The target was a Fis family transcriptional regulator from Burkholderiaceae.

Target sequence: MALRARDIAQPVKSRLSDAVIIDLSLRNHLSLSALRSEHGCAFHLGIIVRTMFASFYLFDAGFGDGNLSIYIDTDRSLGELAMSRSLASSYSLGPHAFETTARLLELYDSQLRTAPFDELIAAHQRAERNFHASAERRLSIPALVQRSRRR

Starting minibinder sequence: MSKEERGEAFIDIFQAIFRRFPPELISEMKGSDGRSDHEKVMKKLRKMIKAEAKKNGLDDMEPVVDDFLEAFIRFLRRFADDDDDDFLADI

Structure prediction before any mutation:
């Protein structure tokens, strides 16, 4: 779920409200658990992918105690899952992919608690724009990592 | 209902529960003696979720709940341990 304009009305330096942080974190952890089960679907994968990009934008802006390998590993795991979708009736993350993605979600949870409100809004808006962008305009995690290394 | 619609509806149930009862759930996490608060919270959450899921025809998704709650309770505990508890301390 994307952040809304009424969430933007908060002071620029304040933290995101606890209620919104809980909603976002709940959505992510529930989606990940669904993806380990027979009930996982593209809706759950879309939530995790959007979270991965928002987390990356926050990391690239200097928020959170993360590293580039978290994003590279998660992107690879989720990409493999997405490719297997066309051949199988269910989504199912293996133990390694699940654990890697869980580490990303813990990083994101920390970013939600510590990053300023305006940075959280900006990161999520960028993630949504990228998720809905045309193939020619969409940036991949490898492309974003390459851009980050040039800085 | 499609698989996608069921997946979304299941998440909506959890969000509605947590929006309605977060202070009560967090208060029970802390407990007066600090020992069995997580088990009490987990039991209550499972009961509420199970009842709402059944009401919406989603009770087959109950196995997802245990995985989710193990991860999410750790997240909630970090809120409970912070001294800045505007949301959590008002329980």

The effect of each sequence change was inferred from a predicted complex, so structures and outcomes alike were computed, not measured.

In the first step, the binder bearing S27D/D66P/A80V was predicted to engage the target less tightly than the starting design, which remained the incumbent. None of these positions made steady contact with the target before or after. Elsewhere, binder F10 came off target L30 and binder V64 off target A34. A proline within helix 4 may have distorted that helix, though the replacements were not tested separately.

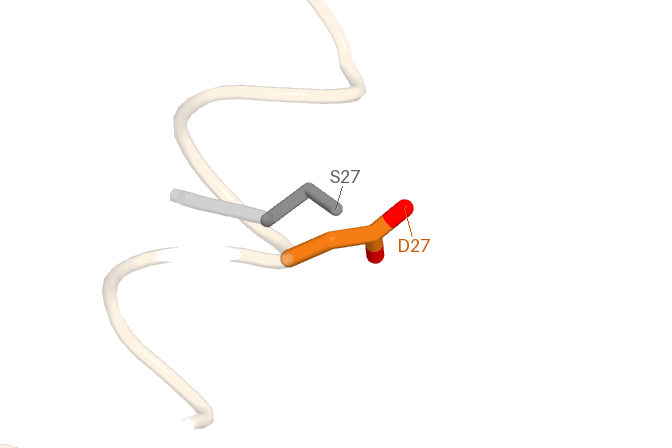
S27D, with the old binder laid onto the new pose, the old side chain gray and the new one orange; target residues, blue in close-ups, are too distant to appear. Here and below, any dashes link polar atoms that lie close in one sampled model; only those that persist from model to model count as bonds in the text.

The modelled interaction of the K3E/D60N/R74H variant lost strength against the incumbent. K3, at the start of binder helix 1, had hydrogen-bonded to the backbone of target E38 and G40 and rested against H39 and C41 in the same loop. Glutamate cannot donate such bonds, and it only grazed C41. This seemed the likeliest cause, since binder N60 kept the backbone bond to target H39 and position 74 stayed out of contact.

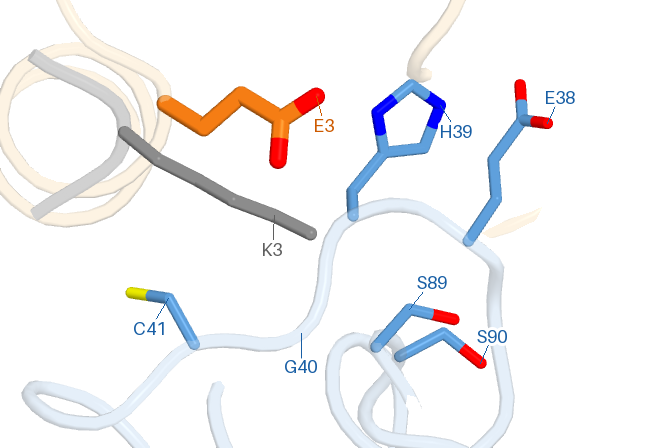
K3E beside target E38, H39, G40 and C41.

The binder was next changed by Q15T/V64L/F68N, and a large impairment of predicted binding followed. On helix 4, F68 had lain against target L26, H29 and L30; asparagine gave these up, hydrogen-bonding to S33 and the A34 backbone. Binder residue 64 moved from target S33 and A34 to H39, and T15 lost the glutamine's bond to the target D23 backbone. The pose shifted, suggesting that polar bonds were a poor substitute for a ring covering two leucines.

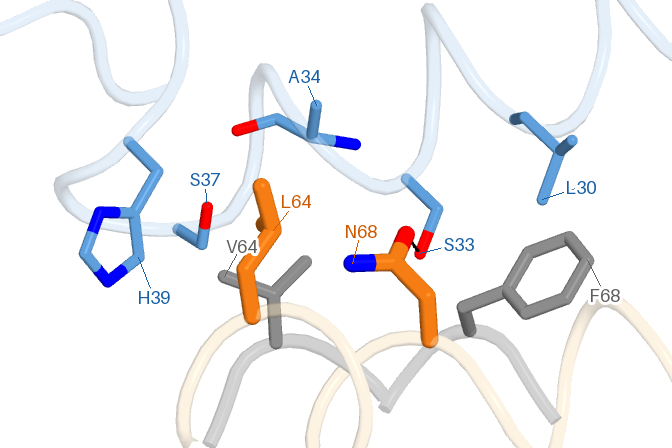
F68N and V64L near target L30, S33, A34 and H39, with the old binder laid onto the new pose.

R19E/R74K/R78I pushed computed binding downward. R19 on binder helix 1 had formed a salt bridge with target D23, whereas glutamate, sharing the aspartate's charge, found no lasting partner. R78I removed a positive charge from beside target R113, and binder Q15 formed a side-chain bond to target D23, but any benefit was apparently outweighed.

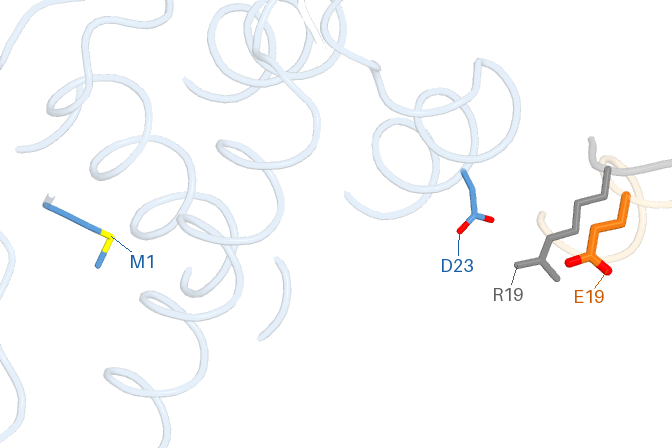
R19E with target M1 and D23.

E4K/F14Y/F79Y greatly weakened predicted binding. On helix 1, F14 had spanned target L26 and L30, but tyrosine kept only L30, perhaps because its hydroxyl suited that greasy surface poorly. Binder K4 only brushed target C41, and neighbouring K3 lost part of its grip on that loop. On helix 4, Y79 kept the old packing and added a hydrogen bond to target D18, which did not rescue the variant.

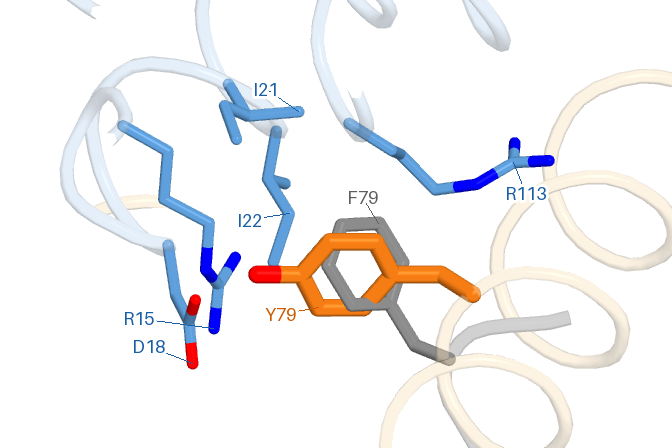
F79Y among target R15, D18, I21, I22 and R113.

With E8I/F14W/L76Y present, the binder's hold was expected to loosen sharply. Binder I8 still leaned on target F43, but W14, like the tyrosine before it, kept target L30 and lost L26. On helix 4, Y76 gave up the leucine's contact with target I22, while binder F72 and F75 lost target S25 and I21, respectively. The larger rings probably fitted the available space badly.

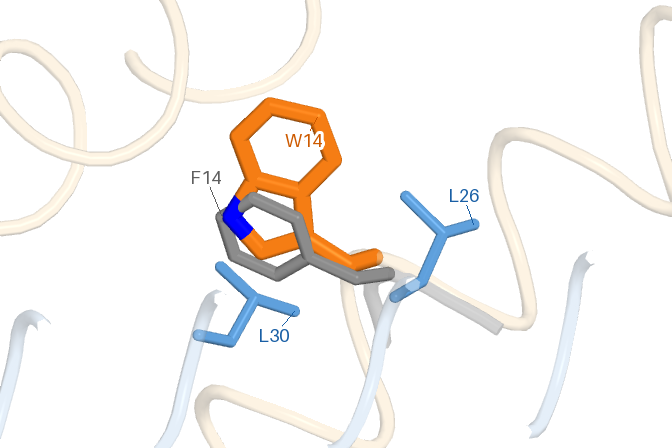
F14W with target L26 and L30.

The binder bearing I11A/V64N/L76V was predicted to engage the target far less tightly than the incumbent. It could not be placed reliably, so its contacts were unknown. Previously, binder I11 had met target R27, L30 and F43, V64 had met S33 and A34, and L76 had met I22. Stripping nonpolar surface from both contacting helices at once plausibly left too little to seat them.

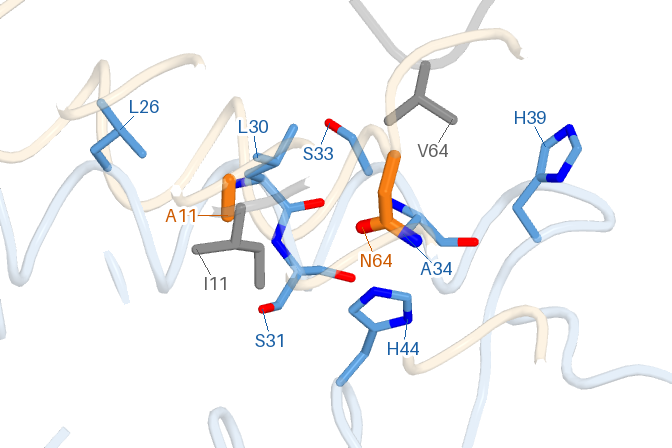
I11A and V64N laid onto the earlier design's pose, near target L26, L30, S33 and A34.

The modelled interaction of the K3L/F14K/F18L variant lost a great deal of strength, and again no dependable pose emerged. Leucine could not supply the side-chain bonds that binder K3 had made to the target loop. F14K put a charge where a ring had covered target L26 and L30, and F18L shrank the side chain facing target I22 and L26. Any of these helix 1 replacements could have contributed.

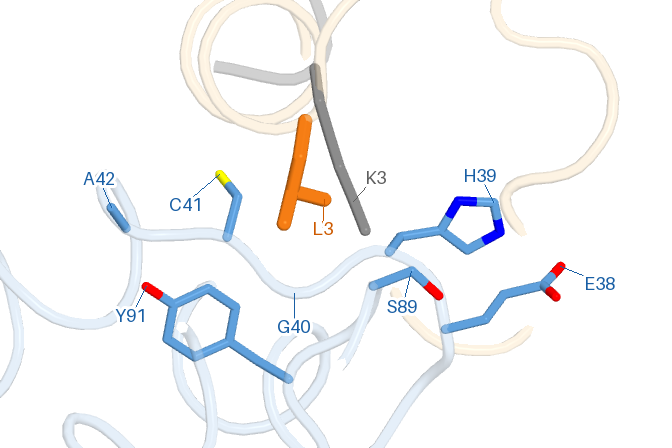
K3L laid onto the earlier design's pose, beside target E38, H39, G40 and C41.

The next step introduced I11E/R78A/F79I, and predicted binding was severely impaired. Binder E11 still reached target L30 and F43 and hydrogen-bonded to S31, but it lost R27, and holding a carboxylate against nonpolar residues was probably costly. Binder I79 touched target I22 in place of the D18, I21 and R113 that the phenylalanine had covered, while A78 settled against target R113.

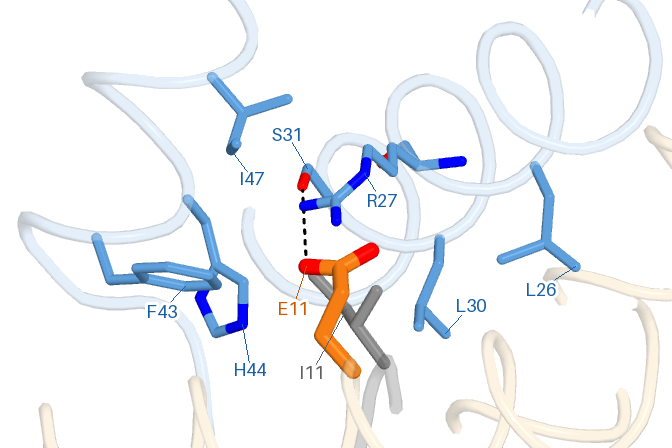
I11E among target R27, L30, S31 and F43.

F14W/V64N/F72Y drove computed binding steeply downward. Binder W14 again missed target L26, and N64 left target S33 and A34 to skim S37 and H39. Binder Y72 kept target L26 but lost S25 and H29. All three thus shed packing along the same target helix, which likely explained the drop.

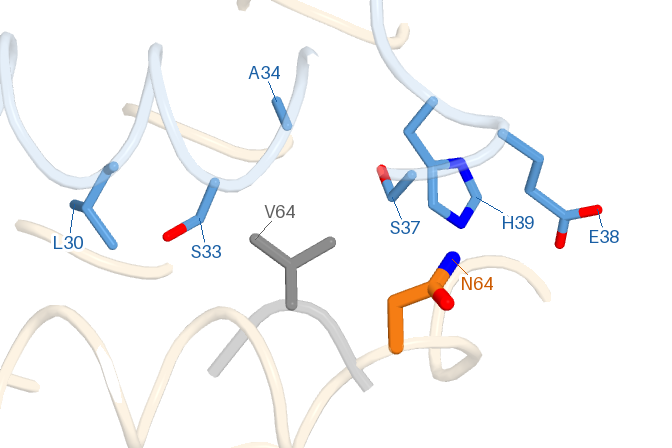
V64N near target S33, A34, S37 and H39.

K30A/F75V/D84K improved predicted binding, and this variant became the incumbent. On helix 4, F75 had contacted target I21, I22, S25 and D109, whereas the smaller valine sat against H29. Binder D60 gained packing on target H39, and positions 30 and 84 made no steady contact in either form. The contacts did not readily explain the gain, although removing a bulky ring may have let helix 4 settle differently.

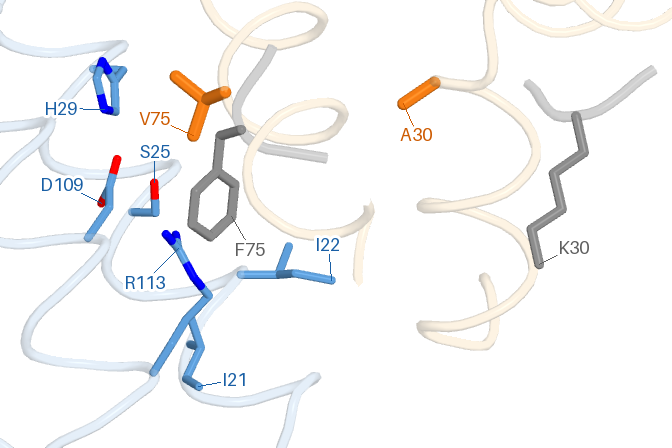
F75V and K30A, with target I21, I22, S25, H29 and D109.

With E4P/M61L/R78K added to the new incumbent, the hold was expected to loosen greatly. In that incumbent, binder E4 lay against target C41 and F43, loop residue M61 against target H39, and R78 formed a salt bridge with target E106. All these contacts vanished as the binder adopted a different pose. Even lysine, which conserved the charge, did not keep the bridge, though the rearrangement obscured which replacement was responsible.

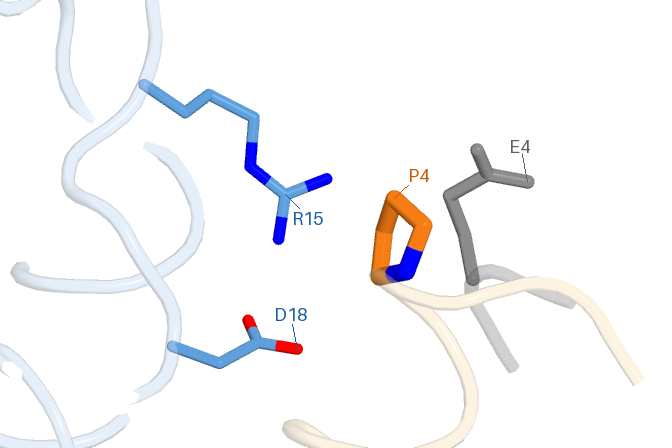
E4P near target R15 and D18, with the old binder laid onto the new pose.

The binder bearing F10L/I11M/D83K was predicted to engage the target more tightly than the incumbent, and took its place. On helix 4, D83 had only skimmed target R15, whereas lysine formed a salt bridge with target D18. Binder M11, flexible and still nonpolar, preserved the contacts with target R27, L30 and F43, while L10 drew back from L30. The new charge pair was an attractive explanation, but no variant isolated it.

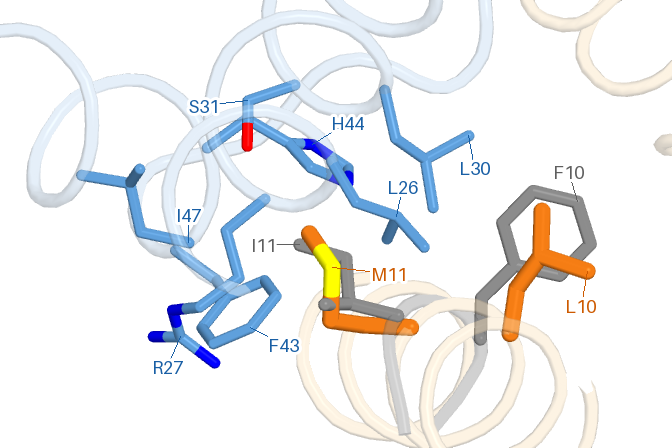
I11M and F10L among target L26, R27, L30 and F43.

The modelled interaction of the G7N/S27D/A89L variant lost much strength against this incumbent. G7 on binder helix 1 had sat just within reach of target F43 and H44. In the variant's different pose, N7 hydrogen-bonded to target D18 and touched I22, while D27 on helix 2 lay against target H39 and the like-charged E38. Binder residue 89 stayed out of contact. The original pose may have had no room for a side chain at position 7.

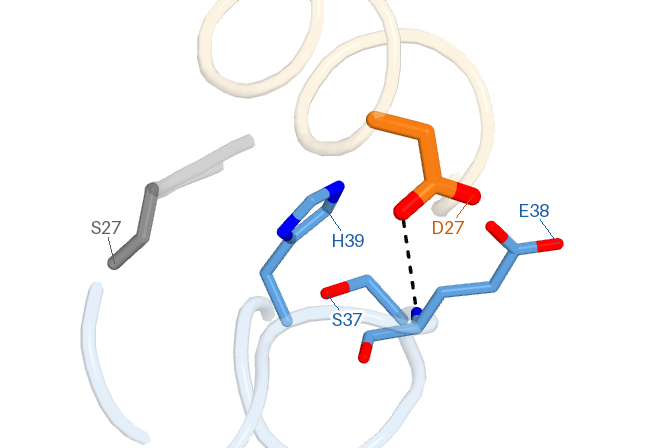
S27D beside target S37, E38 and H39, with the old binder laid onto the new pose.

The binder was then changed by E4M/G7S/R78N, and a large impairment of predicted binding followed. N78 lost the salt bridge to target E106, M4 made no steady contact, and S7 ended up near target D18 and I22 as the pose shifted. Binder K3 also lost its contacts with target E38 and C41. Crowding at position 7 and the missing bridge were both plausible causes.

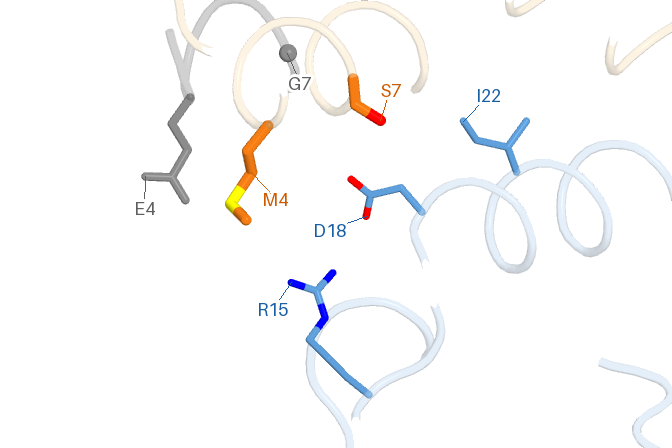
E4M and G7S with target R15, D18 and I22, the old binder laid onto the new pose.

The best design carried K30A/F75V/D84K and F10L/I11M/D83K. It was predicted to bind far better than the start, with a confidently modelled interface.

Final sequence: MSKEERGEALMDIFQAIFRRFPPELISEMAGSDGRSDHEKVMKKLRKMIKAEAKKNGLDDMEPVVDDFLEAFIRVLRRFADDKKDDFLADI

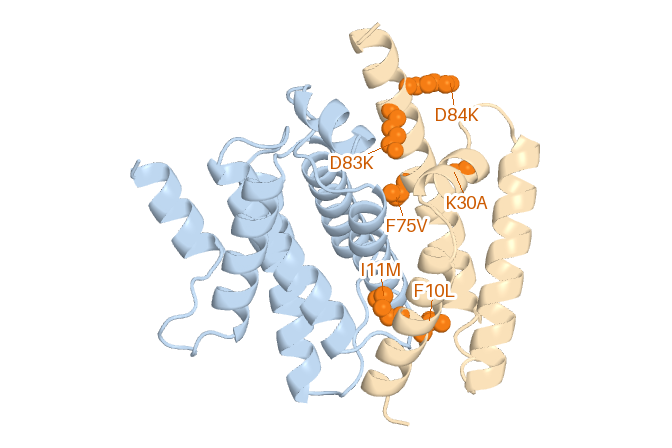
The final complex, with the target pale blue, the binder pale orange and side chains that differ from the start as orange spheres.

Overall, the predictions favored a binder that covered the target helix around I22, L26, H29 and L30 with well-fitted nonpolar side chains. These were phenylalanines at binder positions 14, 18, 68 and 72, methionine or isoleucine at 11, and valines at 64 and 75, with F79 over target I21. Polar contacts ringed this patch: binder K3 and the D60 backbone hydrogen-bonded to the target loop at E38 and H39, with binder M61 packed alongside. Binder R19, D67, R78, D82 and K83 paired with target D23, R36, E106, R113 and D18, respectively.

Because replacements always came in groups, the cautions for individual positions remained inferences. The predictions disfavored variants with larger or more polar residues at binder position 14, alanine or glutamate at 11, asparagine at 64 or 68, reversed charges at 3 or 19, or proline within helix 4. They also went against every variant that replaced E4, G7, L76, R78 or F79, and new hydrogen bonds generally did not make up for lost nonpolar packing.